Nanobody variants against a Ruminococcus exonuclease domain-containing protein

Target, the exonuclease domain-containing protein from Ruminococcus: MKYFIDFEAMQFSNEIISVGCVSENGEKFYSLVQPKKAKKITDFITTLTGITYEELDCAPSADKVFSEFYKWVDKTEKLEFFCYGDCDDGFIKSTLKHNITDFYGQCGLSLIKSNLKDYSVSIREHFGINRSIALKKLVEYYRGESIIQNHNSLEDAIYLKEVYENSVNEVVKECPFPEYKSENDKPKIKKLITAESGNVKMEFVSYSRAADWVIADQLSVGDLFDDKTKSKICNRIKKAAEKSKQYFGYNWIVENKV

Starting nanobody, numbered sequentially: EVQLVESGGGLVQPGGSLRLSCAASGRTSSIDGMGWFRQAPGKGRELVASIFRGGDDTYYPDSVEGRFTISRDNAKRMVYLQMNSLRAEDTAVYYCAALVPLRGRRDEEYWGQGTQVTVSS

This is the structural model for those sequences.
């Protein structure tokens, strides 16, 4: 049985706060997951996912969610859980460590972890490239149209299933995605993005680099976000700079340089 | 079907150590998870350690973390609980349990009969 799964997690603890899963046969599982301290959800995660403190405060425990998940899975001799990217292993490990106290709950998460496959690796092989392609761009490619993502783990799991189904039978003659060119990242007018808080001052040459720093600095070591998540951080930094508001505890300043 | 038999319980002084063993027999290759539970008089059962299959996925509650270690010997069909730095509050009947998936969305729990651990001066 093939399953397609996606998680959303707390920014700092990496605790899972939502799970979305769809089987190859179209059966769906979705739940919010209460972290230890729901009040610690950041504006960053709320903007990214649409998940609020109030929703998490009323959400079922990780024990309940992953106990129900274990019972929901059609346990055959061959289980596969496809995810997209390498972040989900870290989210599972954090949740097992901090939130699971139930035997079935441990088995539910461990079942996923033991059968987890990062389909982004298969996509890179499929197109003959060695760089990541955002899940959104793959969906837009196969549909031939732009999409609006609603930042939901079940929606992203369904998108991954769609990408799998289109890519597994596709014959690729030439990679349809543009090459990543660092030369094109050098506009005639350079930007300087500055994050300031007290005596701390950090400077970045792009919103993308600033977002990487926000991800790495404010999360446990080894956490990775997809391009969708990073794009949202870029937009939040940009909005904070435009409105002279704090984001992530920093004042953000953008200057155009010659 | 799976049968579980615990052993290694006994009387020990505070700060002492004890190793519990769980012998599994029957269809043990189908076990997804194994765990140790304890039940003190007048209280419900609580999970104190678990291990998924034969992997590194282990769980310990805060009350025993750093003091208790679960391990598995697949060749001997054994699961162990090493208990160090024992305290009076660890006094309980300790049970071994196994979770076995069935075809579809069904599963079964199997329990041993328990072994008494008493921590007393």
């Amino acid at each position: 049985m093939k399953y397609f799964i996606d998680f959303e997690a707390m920014q700092f603890s990496n605790e899972i706060i939502s799970v979305g899963c769809v089987s190859e046969n179209g059966e769906k599982f979705y739940s919010l997951v209460q972290p230890k301290k729901a009040k610690k959800i950041t504006d960053f995660i709320t903007t990214l996912t649409g998940i609020t403190y109030e929703e998490l405060d009323c959400a079922p425990s990780a024990d309940k969610v992953f106990s129900e998940f274990y019972k929901w899975v059609d346990k055959t001799e061959k289980l596969e859980f496809f995810c997209y990217g390498d972040c989900d292993d870290g989210f599972i490990k954090s949740t097992l460590k901090h939130n699971i106290t139930d035997f079935y709950g441990q088995c539910g998460l461990s079942l996923i972890k033991s059968n987890l496959k990062d389909y982004s690796v298969s996509i890179r092989e499929h197109f003959g490239i060695n760089r990541s392609i955002a899940l959104k761009k793959l969906v837009e490619y196969y549909r031939g149209e732009s999409i609006i993502q609603n930042h939901n783990s079940l929606e992203d799991a369904i998108y991954l299933k769609e990408v799998y189904e289109n890519s597994v039978n596709e014959v690729v003659k030439e990679c349809p995605f543009p090459e990543y060119k660092s030369e094109n990242d050098k506009p005639k007018i350079k930007k300087l993005i500055t994050a300031e808080s007290g005596n701390v001052k950090m400077e970045f040459v792009s919103y993308s680099r600033a977002a990487d720093w926000v991800i790495a600095d404010q999360l446990s070591v080894g956490d990775l976000f997809d391009d969708k998540t990073k794009s949202k951080i870029c937009n939040r930094i940009k909005k904070a700079a435009e409105k002279s508001k704090q984001y992530f505890g920093y004042n953000w300043i953008v200057e155009n340089k010659v | 079907e799976v049968q579980l038999v615990e052993s290694g319980g006994g009387l020990v002084q505070p700060g002492g150590s004890l190793r519990l063993s769980c012998a599994a027999s029957g269809r043990t290759s189908s076990i997804d998870g194994m765990g140790w539970f304890r039940q003190a008089p007048g209280k419900g059962r609580e999970l104190v350690a678990s291990i998924f299959r034969g992997g590194d996925d282990t769980y310990y509650p805060d009350s025993v973390e750093g003091r208790f270690t679960i391990s598995r010997d697949n060749a001997k069909r054994m699961v162990y609980l090493q208990m160090n730095s024992l305290r009076a509050e660890d006094t309980a009947v300790y049970y071994c349990a196994a979770l076995v998936p069935l075809r579809g969305r069904r599963d079964e729990e199997y329990w041993g009969q328990g072994t008494q651990v008493t921590v007393s001066s």

All structures and binding effects here were computed rather than measured, so they may be mistaken.

1. G33V with P101D made the modelled interaction much weaker than in the starting design, the initial template. In CDR1, valine packed against target F103 and C107, which glycine had only grazed, while the CDR3 aspartate lay against target K75 as proline had. Elsewhere, the binder lost the hydrogen bonds from D57 to target S110 and G104 to target K75, plus the salt bridge from R105 to target E27. Neither swap could be blamed individually.

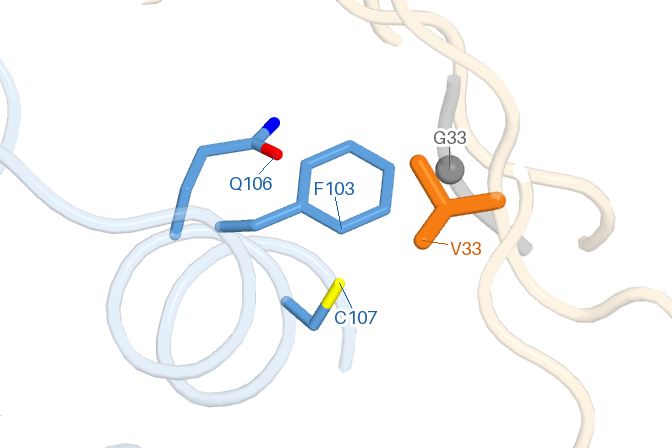
G33V near target F103, Q106 and C107, with the old side chain gray, the new one orange and target residues blue. Dashes in these pictures mark polar contacts in a single prediction; the text counts only contacts that most of the models share.

2. F52N also weakened the modelled interaction sharply. This CDR2 phenylalanine had rested on target C107, S110 and L111, whereas asparagine only brushed Q106, S110 and S114. A small polar amide was probably a poor substitute for a ring covering that partly hydrophobic helix face.

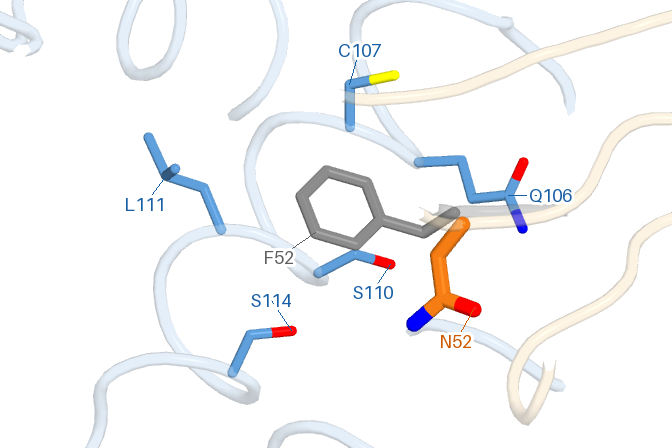
F52N with target Q106, C107, S110, L111 and S114.

3. D57E with D107V left the modelled interaction about the same. In CDR2, glutamate kept the salt bridge to target K113 but gave up hydrogen bonds to Q106 and S110. In CDR3, valine still packed on target Y70 and Y104, without aspartate's hydrogen bond to the latter. Those bonds seemed dispensable, unless the swaps offset each other. The template stayed.

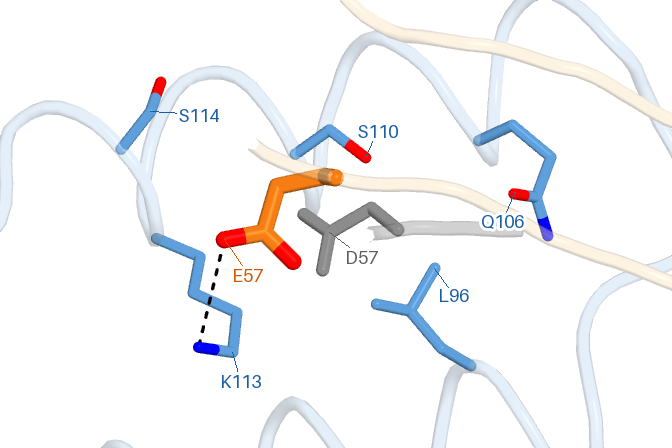
D57E beside target L96, Q106, S110, K113 and S114.

4. With R105G, the modelled interaction became far weaker. The CDR3 arginine had formed a salt bridge with target E27, packed on W72 and hydrogen-bonded to its backbone. Glycine hardly reached target K71, and neighboring binder residues G104 and D107 lost hydrogen bonds too, suggesting that arginine had anchored this stretch of the loop.

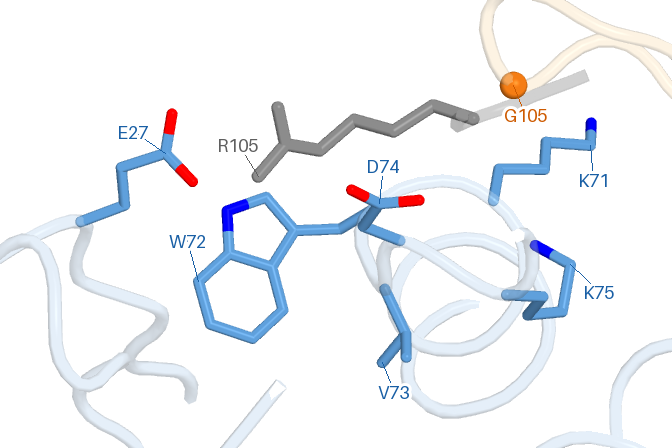
R105G with target E27 and K71 through K75.

5. D57T made no real difference to the modelled interaction and was not kept. Threonine retained only the packing on target S110, dropping both hydrogen bonds and the K113 salt bridge, while binder Y59 picked up target Q106. Position 57 apparently did not need a charge.

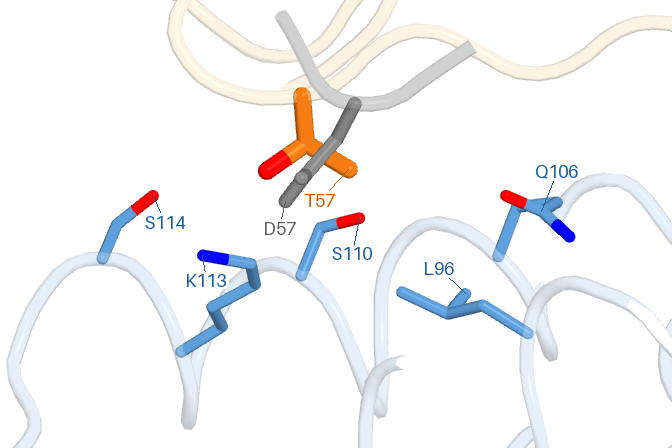
D57T among target L96, Q106, S110, K113 and S114.

6. R105M gave a much weaker modelled interaction. Like glycine, methionine made only marginal contact with target K71, and the same neighboring hydrogen bonds disappeared. A long side chain was evidently not enough without a polar end to engage the target.

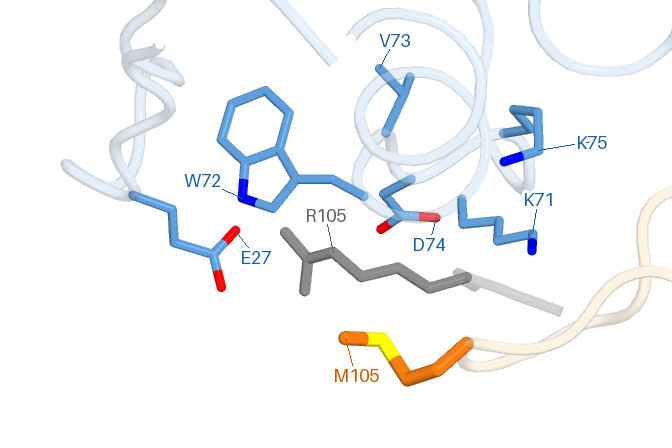
R105M alongside target E27 and K71 through K75.

7. The CDR2 swap I51Y weakened the modelled interaction. Isoleucine had just skimmed target Q106, and tyrosine made no consistent contact. Binder E65 gained a salt bridge to target K97, but D32 stopped packing on target Y70 and G104 lost its bond to target K75. Position 51 usually faces into the nanobody fold, so the ring may have acted indirectly by shifting the loops.

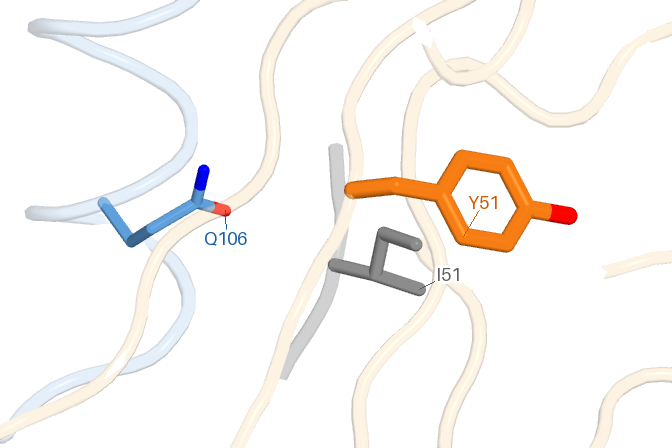
I51Y and target Q106.

8. After L99I with R105N, the modelled interaction was essentially unchanged, and so the template stayed. Isoleucine in CDR3 kept leucine's packing on target Y70, F103 and Y104 but missed C107. Asparagine lost the E27 salt bridge, yet packed on target W72 and hydrogen-bonded to the K71 backbone, while binder G104 gained a bond to target T76. Holding the target backbone, which glycine and methionine had not done, may have mattered more than charge at 105.

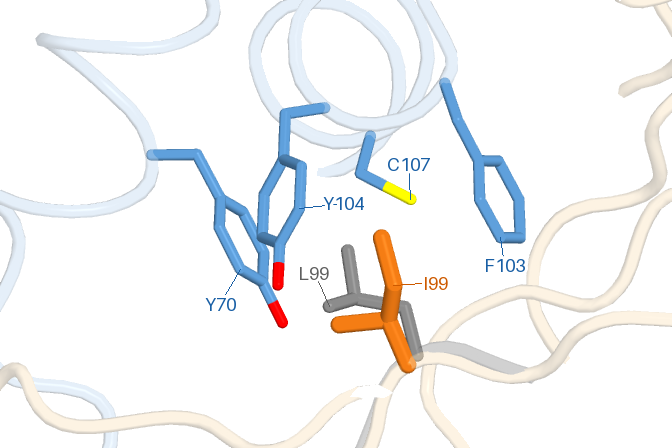
L99I with target Y70, F103, Y104 and C107.

9. D107E with E109L strengthened the modelled interaction, and this variant became the template. Both original CDR3 residues had hydrogen-bonded to target Y104, and both bonds went. The longer glutamate at 107 kept the packing on target Y70 and Y104 and reached K75 for a salt bridge. Leucine at 109 packed on target F103 as well as Y104, putting a hydrophobic side chain against two aromatic rings. Either swap, or both, could have supplied the gain.

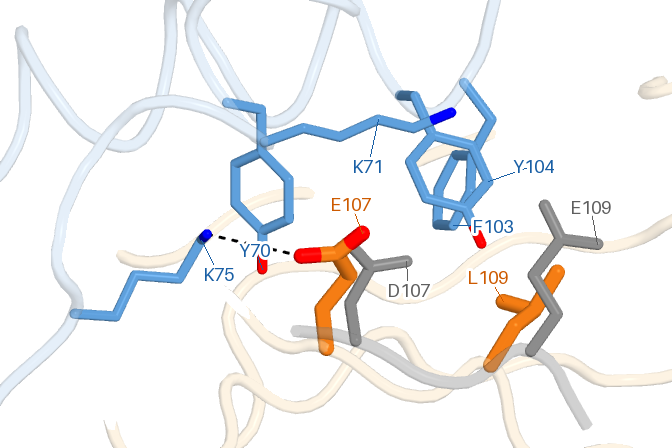
D107E and E109L with target Y70, K71, K75, F103 and Y104.

10. Against this new template, P101L made the modelled interaction far weaker. Leucine touched target K75 just as proline had, and although binder R105 stopped packing on target W72, CDR2 gained hydrogen bonds. The contacts did not explain so large a drop. Proline's rigid backbone may have been holding CDR3 in shape.

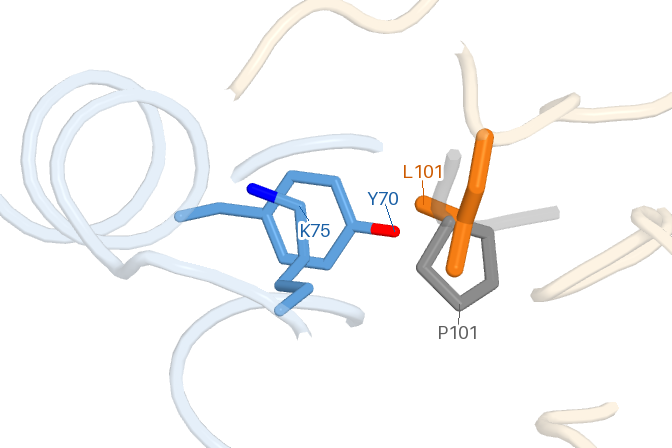
P101L near target Y70 and K75.

11. G33V, this time alone, weakened the modelled interaction. Valine again added packing on target F103 and C107, but binder F52 came off C107 and Q106 while gaining L111. Glycine possibly left room that the phenylalanine needed, so filling it brought no benefit.

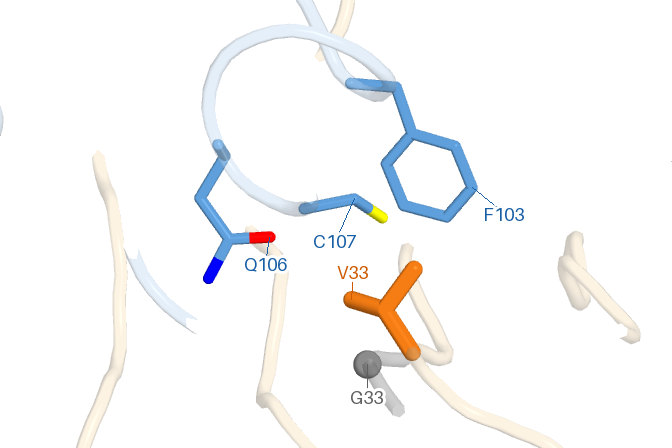
G33V beside target F103, Q106 and C107.

12. D57I produced a stronger modelled interaction and was carried into the template. Aspartate's remaining contact had been the salt bridge to target K113, whereas isoleucine packed on both S110 and K113. Binder F52 gained target L111 and S114, although it and binder S50 lost contacts with Q106. Since glutamate and threonine had brought no gain here, the benefit plausibly came from a larger nonpolar surface lying along the lysine's hydrocarbon stem.

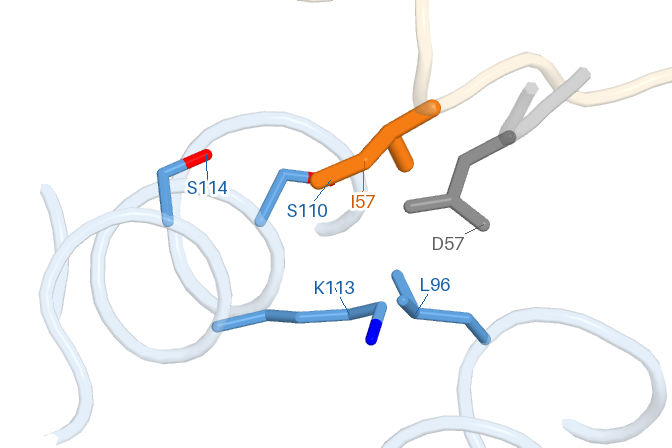
D57I with target L96, S110, K113 and S114.

13. F52G with R105I left the modelled interaction much weaker than the updated template's. Glycine abandoned the ring's packing on target C107, S110, L111 and S114, barely reaching S110. Isoleucine packed on target D74 and bonded to K75 through its own backbone, but lost arginine's links to E27 and W72. Both positions had been sensitive before, so both swaps may have contributed.

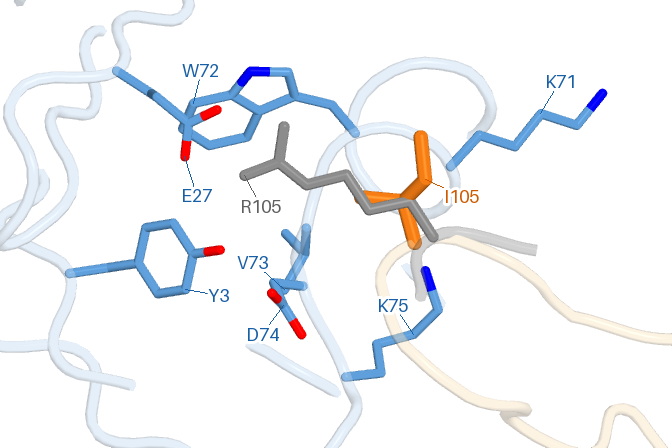
R105I with target Y3, E27 and K71 through K75.

14. The modelled interaction fell steeply with Y59T and L99V. In CDR2, threonine touched target I100 in place of tyrosine's packing on T101 and Q106. Valine at 99 kept the three target aromatics but lost C107. Isoleucine had lost that same contact in a neutral variant, so the missing tyrosine or valine's smaller size seemed likelier causes, though neither was isolated.

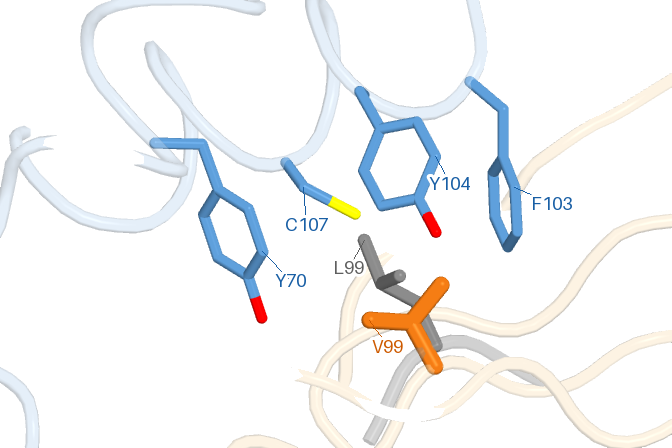
L99V among target Y70, F103, Y104 and C107.

15. P101A with E107T weakened the modelled interaction. Alanine still touched target K75, but threonine packed only on Y70, losing glutamate's contacts with K71 and Y104 and its K75 salt bridge. Shorter reach, lost charge or a looser loop could each have been responsible. Binder G104 regained its backbone bond to target K75, which did not compensate.

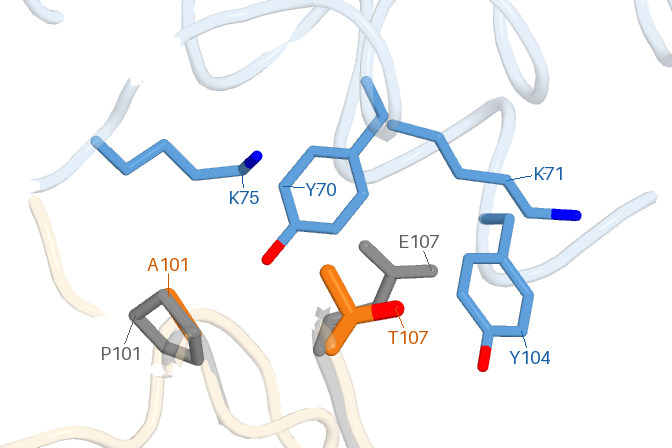
E107T and P101A with target Y70, K71, K75 and Y104.

16. M34V in CDR1 with A97F at the base of CDR3 gave a far weaker modelled interaction. Both original residues had only grazed target F103. Valine lost touch and the new phenylalanine packed against it, but binder D32, Y59 and L109 lost packing on target Y70, T101 and Y104, respectively. Both sites normally help support the nanobody's loops, so the swaps may have distorted the binding surface.

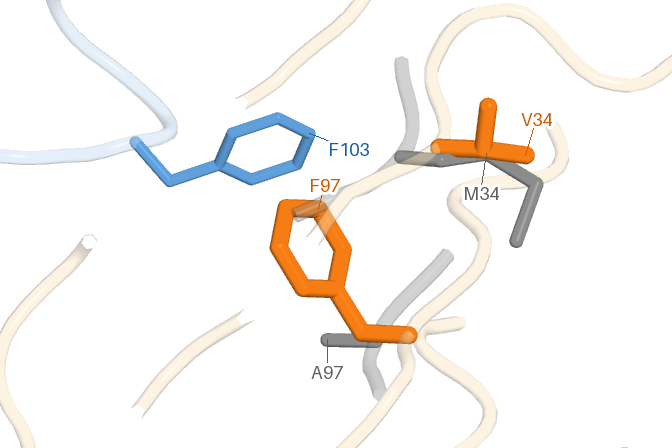
A97F and M34V near target F103.

17. E107R made the modelled interaction much weaker. Arginine packed on the same target residues, Y70, K71 and Y104, but lost the K75 salt bridge and placed a positive charge close to K71. With that packing preserved, charge reversal next to two lysines was the likely cause.

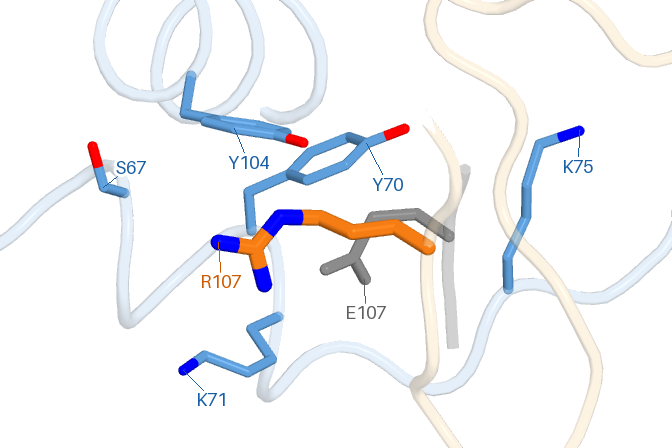
E107R with target S67, Y70, K71, K75 and Y104.

The best design overall was variant 12, carrying D57I, D107E and E109L. Its modelled interaction was far stronger than the starting design's, and its interface was predicted with confidence.

Final sequence: EVQLVESGGGLVQPGGSLRLSCAASGRTSSIDGMGWFRQAPGKGRELVASIFRGGDITYYPDSVEGRFTISRDNAKRMVYLQMNSLRAEDTAVYYCAALVPLRGRREELYWGQGTQVTVSS

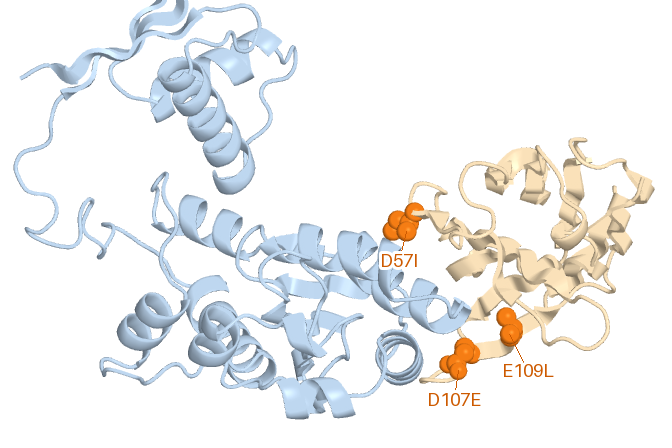
The final complex, with the target pale blue, the binder pale orange and side chains that differ from the start as orange spheres.

The predictions favor a binder that covers the target's aromatic patch of Y70, F103 and Y104 with hydrophobic side chains. Binder L99 and L109 did this, with framework F37 and L47 against F103 and D32 hydrogen-bonding to Y70. Along the target helix from Q106 to S114, they favor a large ring at binder position 52 and a nonpolar residue such as isoleucine at 57, with tyrosine at 59 supported less directly.

Around target K71 to K75, the predictions favor glutamate at binder position 107, proline at 101 and a side chain at 105 that can hydrogen-bond to the target backbone, either arginine or possibly asparagine. They argue against a positive charge at 107, glycine or a nonpolar residue at 105, a small residue at 52, and added bulk at 33, 51 or perhaps 97.